# Mutations in a minibinder against a bacterial cupin domain-containing protein

The binder covers a patch of strands and adjoining loops on its target, a bacterial cupin domain-containing protein, where hydrophobic side chains lie beside charged groups and exposed backbone. All structures and binding outcomes here are computed predictions, with no measured affinities behind them.

Target sequence: MKLKGRSARVLAVIAGISFIPALAQNQSNHAESGHREIVLETAKSWNGTAYTHYPTGQPELTTIKLILAPHTALPWHTHPFPNSVYVLSGTLTLRDRDDGKTLVVHQGQAVGESVDVVHRGESGDEPTVLLITYAGTPGVPTSIPAKGEQAEY

Starting binder: GNVFNEMTPEELEEALEELEELIEELEEVLEEMEENGDDPKAINTVRALLEILEILYEHPGKPFVFNITRESYEYLIRLVKEIIEEARSQ

The binder is a 90-residue, three-helix protein. In the starting model, helix 2 lies against target Lys65, Ile67, Ala69 and Pro127, while helix 3 meets target Pro70, His71 and Asp125. All three helices also touch the target's N-terminal segment between Arg6 and Ile14. Each mutant is made from, and compared with, the running best, initially the starting binder. Mutations always refer to the binder.

Mutant 1. The Ser72Gln mutant is predicted to bind the target more avidly than the running best. Ser72, in helix 3, rests against target His71 and hydrogen-bonds to its backbone. Glutamine keeps these contacts and adds hydrogen bonds to target Thr72 and the backbone of Pro70, as the binder shifts position. Its longer reach and its amide, both donor and acceptor, appear to suit this loop. Gln72 is carried forward.

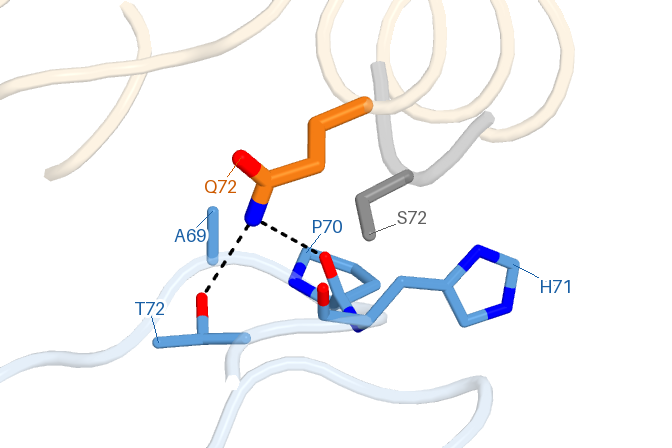
Ser72Gln beside target Ala69, Pro70, His71 and Thr72, with the old side chain gray, the new one orange and target residues blue. These views use one predicted model apiece and draw its polar contacts as dashes; only those that persist from model to model count as bonds in the text.

Mutant 2. In the Glu32Arg/Asn44Ser/Phe66Met mutant, predicted recognition of the target improves. Asn44, in helix 2, only grazes target Leu88, Ser89 and Gln107. With the binder repositioned, the smaller serine hydrogen-bonds to Ser89 and Gln107, and its backbone also bonds to Ser89. Loop residue 66 goes from packing against target Ala69 to brushing it and Ile67. Position 32, in helix 1, has no stable contact just before or after this change. Ser44 is a plausible but unisolated source of the gain, and all three mutations are kept.

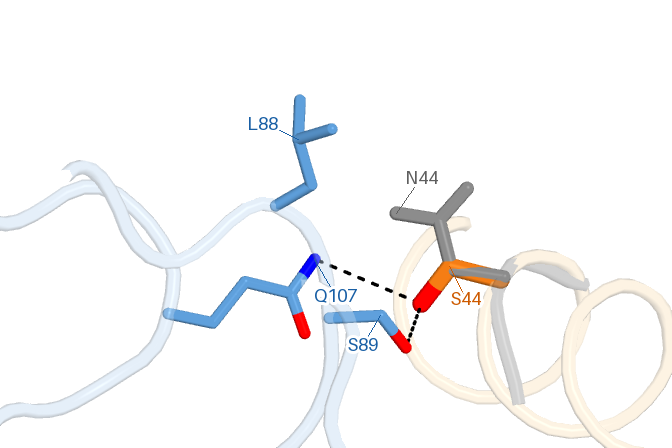
Asn44Ser beside target Leu88, Ser89 and Gln107.

Mutant 3. Against the target, Gln72Val makes for a much worse predicted binder. Valine still packs against target His71, but its side chain cannot hydrogen-bond to the loop. The binder moves, and Ser44 loses its bonds to target Ser89 and Gln107. Gln72 thus seems to help position the whole interface, and it stays.

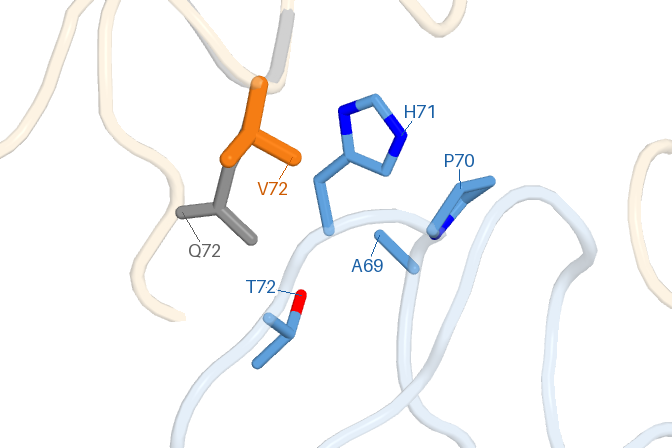
Gln72Val beside target Ala69, Pro70, His71 and Thr72, with the old binder laid onto the new pose.

Mutant 4. Introducing Gln72Arg, Leu76Glu and Leu79Met is expected to lower binding sharply. No reliable arrangement of the complex emerges, so the new contacts are unknown. The helix 3 leucines at 76 and 79 only skim target Pro70 and Asp125, respectively. Replacing the hydrogen-bonded Gln72 with a longer, charged residue is therefore a likely cause, though not a proven one. The mutant is discarded.

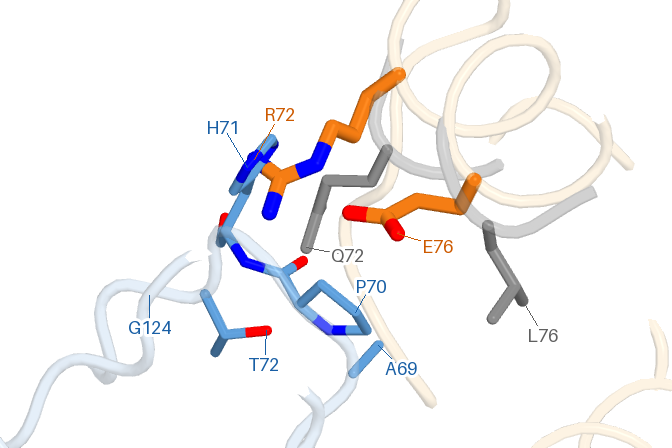
Gln72Arg and Leu76Glu, laid onto the earlier design's pose, beside target Ala69, Pro70, His71, Thr72 and Gly124.

Mutant 5. The Leu49Arg/Glu51Val/Gln72Asn mutant is predicted to bind far less avidly than the running best. In helix 2, Arg49 gives up leucine's packing on target Pro127, and Val51 loses glutamate's salt bridge to Lys65 and its contact with Ile67. The shorter Asn72 packs on target Ala69 and retains only the hydrogen bond to the Pro70 backbone. As the binder shifts, its Val65 and Met66 gain contacts around target Ile67, but Ser44 releases Ser89 and Thr45 leaves Pro127. The gains apparently fail to compensate, and nothing is kept.

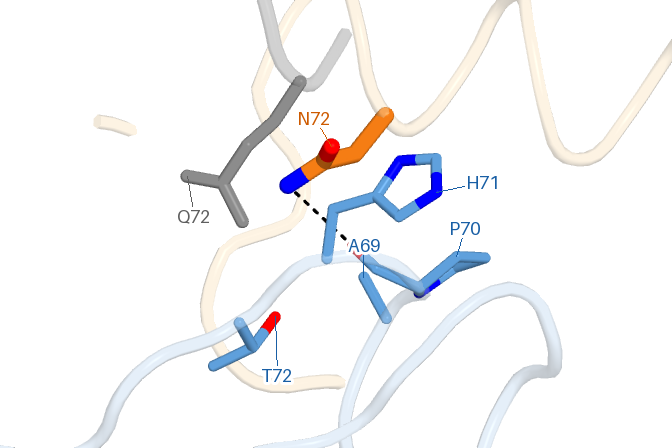
Gln72Asn beside target Ala69, Pro70, His71 and Thr72.

Mutant 6. In the Glu51Lys/Ile52Phe/Ile55Val mutant, predicted recognition is much poorer, and the binder's placement is uncertain. Lys51 would bring a positive charge toward target Lys65. Phe52 puts a bulky ring where isoleucine fits among target Ile67, Ala69 and Pro127, while Ile55 has only marginal contact with Ile67 to lose. Repulsion, crowding or both could be responsible. The running best stands.

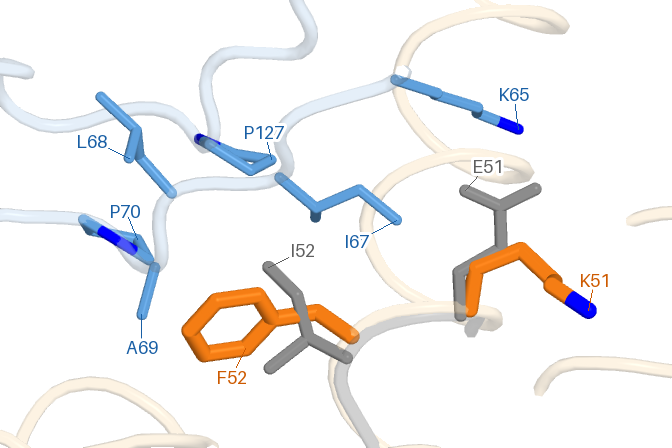
Ile52Phe and Glu51Lys, laid onto the earlier design's pose, beside target Lys65, Ile67, Leu68, Ala69, Pro70 and Pro127.

Mutant 7. Leu49Met, Gln72Arg and Leu79Phe together make for a much worse predicted binder, with no dependable model of the complex. The mutations at 49 and 79 stay hydrophobic but reshape residues facing target Pro127 and Asp125. Arg72 is shared with mutant 4, which strengthens the suspicion that it fits the His71 loop poorly without isolating its effect. None is retained.

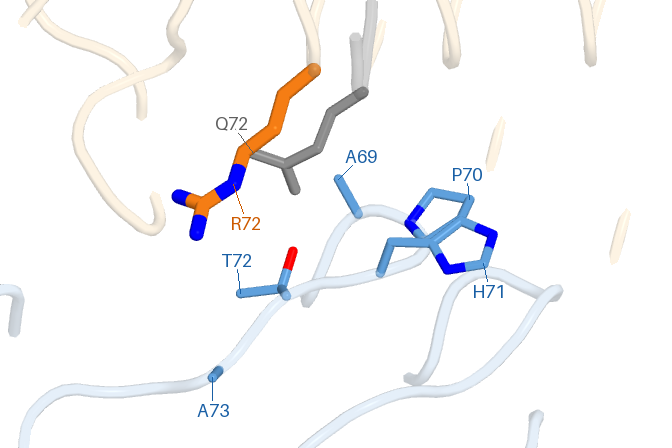
Gln72Arg beside target Ala69, Pro70, His71, Thr72 and Ala73.

Mutant 8. Introducing Glu51Asp is expected to reduce binding greatly. The charge is conserved, yet the complex can no longer be modelled with confidence. Glutamate reaches target Lys65 with its carboxylate while packing against Ile67, and aspartate, one methylene shorter, probably cannot do both. Negative charge alone appears insufficient, and Glu51 stays.

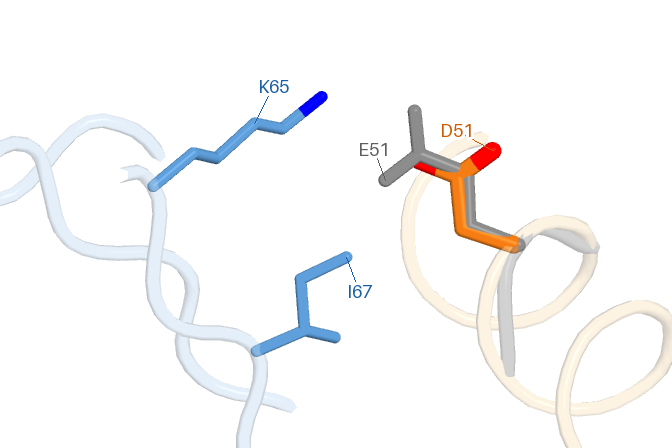
Glu51Asp, laid onto the earlier design's pose, beside target Lys65 and Ile67.

Mutant 9. The Glu51Leu/Ile55Val/Ile68Arg mutant is predicted to bind less avidly than the running best. Leu51 keeps the packing on target Ile67 but has no salt bridge, and Val55 loses its light touch on Ile67. In the binder's loop, Ile68 only grazes target Ala69, whereas Arg68 hydrogen-bonds to Thr72 and the Pro70 backbone. The binder shifts, and Ser44 lets go of target Ser89 and Gln107. The retained packing and new bonds may explain why the decline is milder than in mutant 8. The mutant is set aside.

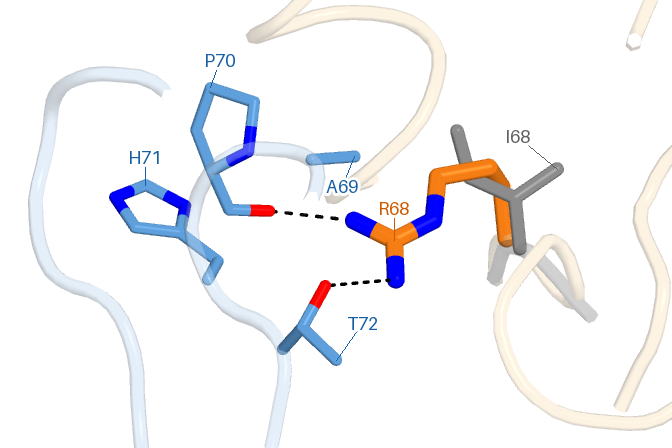
Ile68Arg beside target Ala69, Pro70, His71 and Thr72, with the old binder laid onto the new pose.

Mutant 10. In the Lys41Ile/Glu51Gln/Ile52Leu mutant, predicted recognition is far poorer, and no trustworthy binding position is found. Gln51 has glutamate's length but lacks the charge to pair with target Lys65. Leu52 moves the side-chain branch that faces target Ile67, Ala69 and Pro127, and Ile41 replaces a helix 2 lysine that just reaches Gln107. The result fits a need for charge at 51, although the other mutations may contribute. All are dropped.

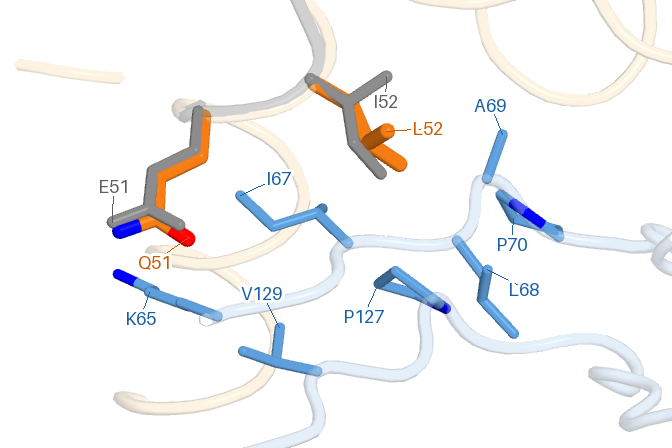
Ile52Leu and Glu51Gln, laid onto the earlier design's pose, beside target Lys65, Ile67, Leu68, Ala69, Pro70, Pro127 and Val129.

Mutant 11. Against the target, Thr45Ile/Arg47Glu/Glu86Lys makes for a better predicted binder. Thr45, in helix 2, packs on target Pro127, and the larger, nonpolar isoleucine extends this packing to Glu126. Positions 47 in helix 2 and 86 in helix 3 have no stable target contact just before or after the change. Ser44 loses its bond to target Gln107 but holds Ser89. The added packing may account for the gain, though the charge reversals cannot be excluded. This mutant becomes the running best, in which Met66 also packs on target Ile67.

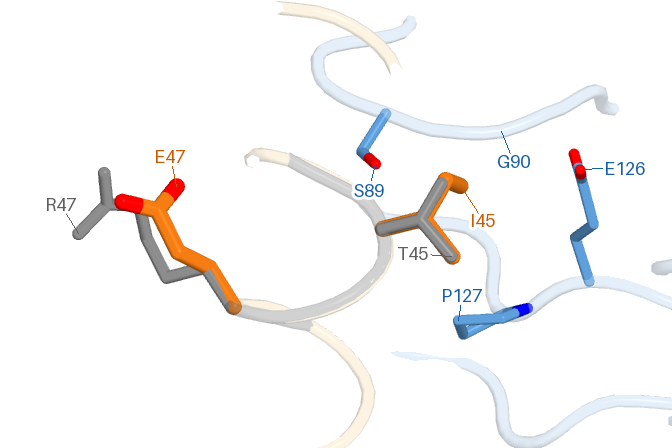
Thr45Ile and Arg47Glu beside target Ser89, Gly90, Glu126 and Pro127.

Mutant 12. Introducing Glu35Gln, Ser44Thr and Gln72Phe is expected to weaken binding severely, and the complex is not reliably modelled. Phe72 has no side-chain group to replace glutamine's hydrogen bonds, and the extra methyl of Thr44 may crowd target Ser89. Glu35, in helix 1, has no lasting target contact to lose. The mutant is not kept.

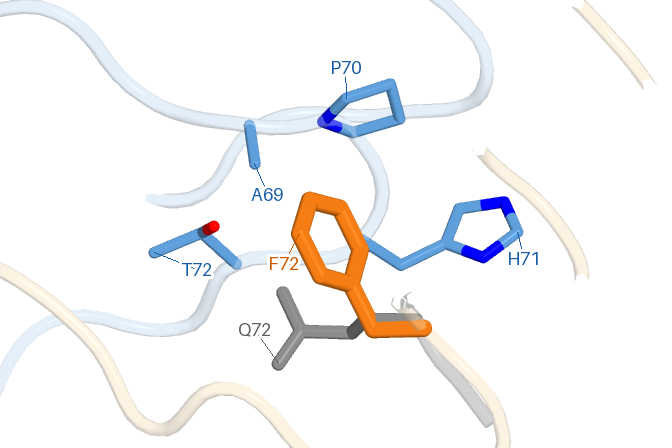
Gln72Phe, laid onto the earlier design's pose, beside target Ala69, Pro70, His71 and Thr72.

Mutant 13. The Tyr75Val mutant is predicted to bind much less avidly than the running best. Tyr75, in helix 3, spans target Pro70, His71 and Asp125 and hydrogen-bonds to the Asp125 backbone. Valine reaches only His71, and binder Met66 also loses its packing on target Ile67. The ring and hydroxyl appear to bridge two target loops in a way a small aliphatic residue cannot. Tyr75 stays.

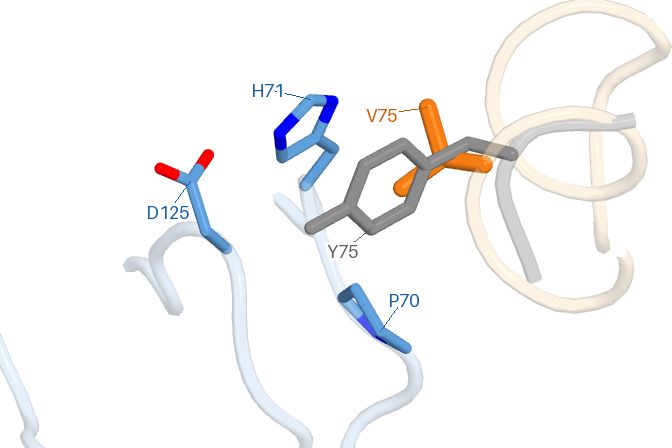
Tyr75Val beside target Pro70, His71 and Asp125.

Mutant 14. In the Lys41Asp/Ser44Asp/Glu51Arg mutant, predicted recognition is much poorer. Asp44 merely brushes target Ser89, without serine's hydrogen bonds, and Arg51 packs on Ile67 but cannot form the salt bridge to Lys65. Position 41 remains in slight contact with target Gln107. Binder Ile52 and Met66 also lose their packing on target Pro127 and Ile67, respectively. Losing polar anchors at both 44 and 51 plausibly loosens helix 2, and the running best is unchanged.

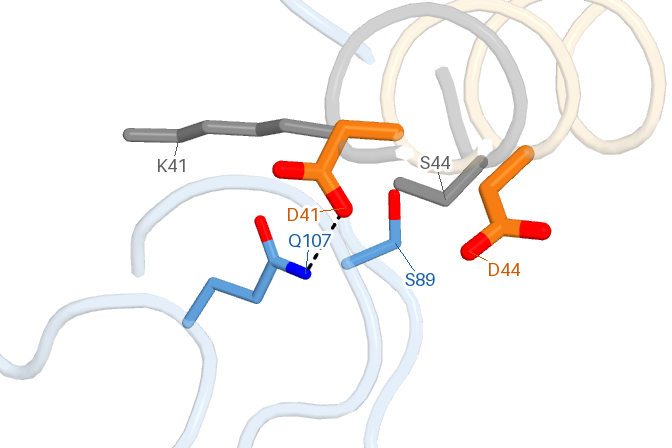
Ser44Asp and Lys41Asp beside target Ser89 and Gln107.

Mutant 15. Ile45Leu, Leu49Val and Met66Trp together make for a far worse predicted binder. Leu45 and Val49 touch the same target residues as their predecessors, so their contacts do not explain the drop. Trp66 packs on target Leu68 and Ala69 instead of Ile67, the binder shifts, and the Ser44 side chain loses its bond to Ser89. The large ring may displace the binder, but its effect is not isolated. None is carried forward.

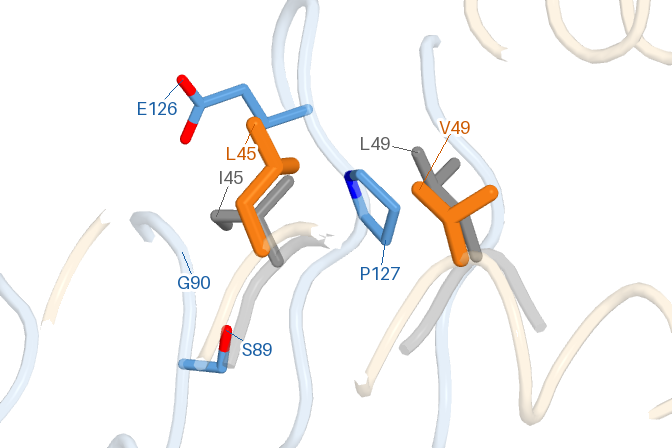
Ile45Leu and Leu49Val beside target Ser89, Gly90, Glu126 and Pro127.

Mutant 16. Introducing Met66Ile, Gln72Asp and Leu76Phe is expected to lower binding substantially, leaving the binder without a well-defined position. Asp72 is shorter than glutamine, and its carboxylate cannot donate hydrogen bonds to backbone carbonyls. Ile66 changes the shape facing target Ile67, and Phe76 adds bulk near Pro70. Any of these could contribute, and all are discarded.

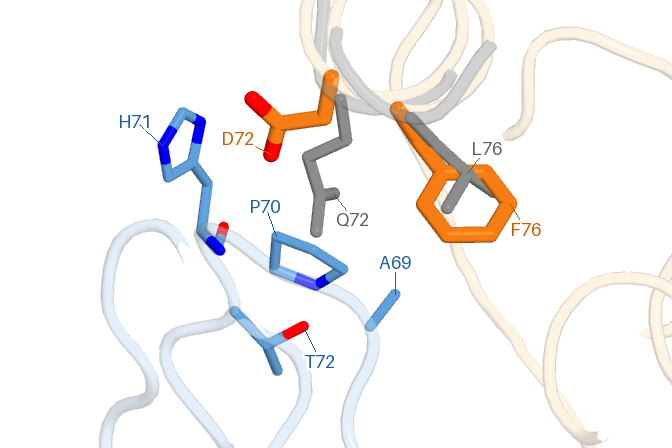
Gln72Asp and Leu76Phe, laid onto the earlier design's pose, beside target Ala69, Pro70, His71 and Thr72.

Mutant 17. The Lys41Gly/Ile68Thr/Gln72Met mutant is predicted to bind far less avidly than the running best. Met72 is similar to glutamine in length but packs on target Ala69 without hydrogen-bonding to the loop. Thr68 loses a faint contact with Ala69, and Gly41 still grazes target Gln107. In the shifted complex, Met66 trades target Ile67 for Pro75, Ile52 leaves Pro127, and the Ser44 backbone releases Ser89. Length without an amide seems inadequate at 72, and the mutant is dropped.

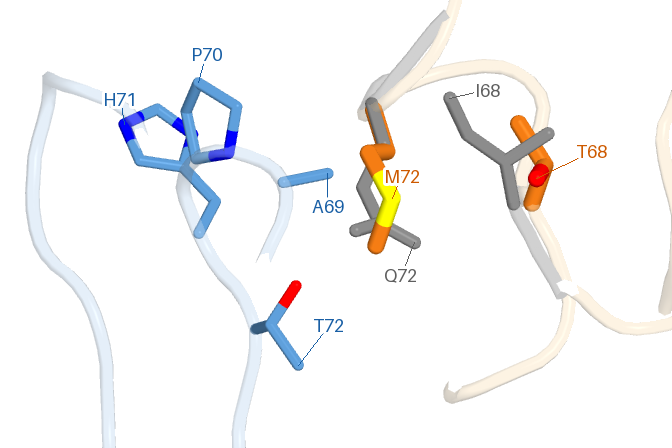
Gln72Met and Ile68Thr beside target Ala69, Pro70, His71 and Thr72, with the old binder laid onto the new pose.

The best design overall is mutant 11, which carries Glu32Arg, Asn44Ser, Thr45Ile, Arg47Glu, Phe66Met, Ser72Gln and Glu86Lys. It is predicted to bind far better than the starting binder. Its interface is modelled with confidence and no longer includes the target's N-terminal segment.

Final binder: GNVFNEMTPEELEEALEELEELIEELEEVLERMEENGDDPKAISIVEALLEILEILYEHPGKPFVMNITREQYEYLIRLVKEIIEKARSQ

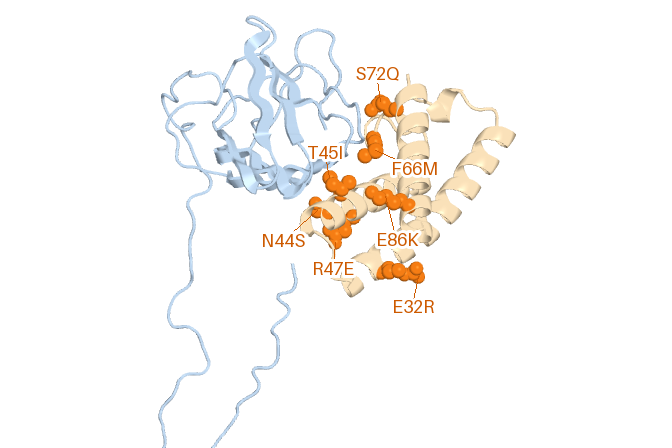
The final complex, with the target pale blue, the binder pale orange and side chains that differ from the start as orange spheres.

Against this target, the predictions favor polar anchors around a compact hydrophobic center. The best-supported binder residues, each tested by a single mutation, are Gln72, Glu51 and Tyr75. Position 72 calls for a long, neutral amide that hydrogen-bonds to the target's Pro70–Thr72 loop. Position 51 calls for an acid long enough to reach target Lys65 while packing on Ile67, and position 75 for a ring with a hydroxyl that links target Pro70 and His71 to Asp125.

Evidence from combined mutations is less direct, but it favors a small hydroxyl residue at 44 against target Ser89. It also favors aliphatic Ile45, Leu49 and Ile52, which join Ala48 around target Pro127, and a flexible Met66 against target Ile67. The predictions argue against shortening, neutralizing or reversing Glu51, replacing Gln72 with a shorter, charged or nonpolar residue, and shrinking Tyr75. More tentatively, they discourage bulky aromatics at 52 and 66 and anything larger than serine at 44.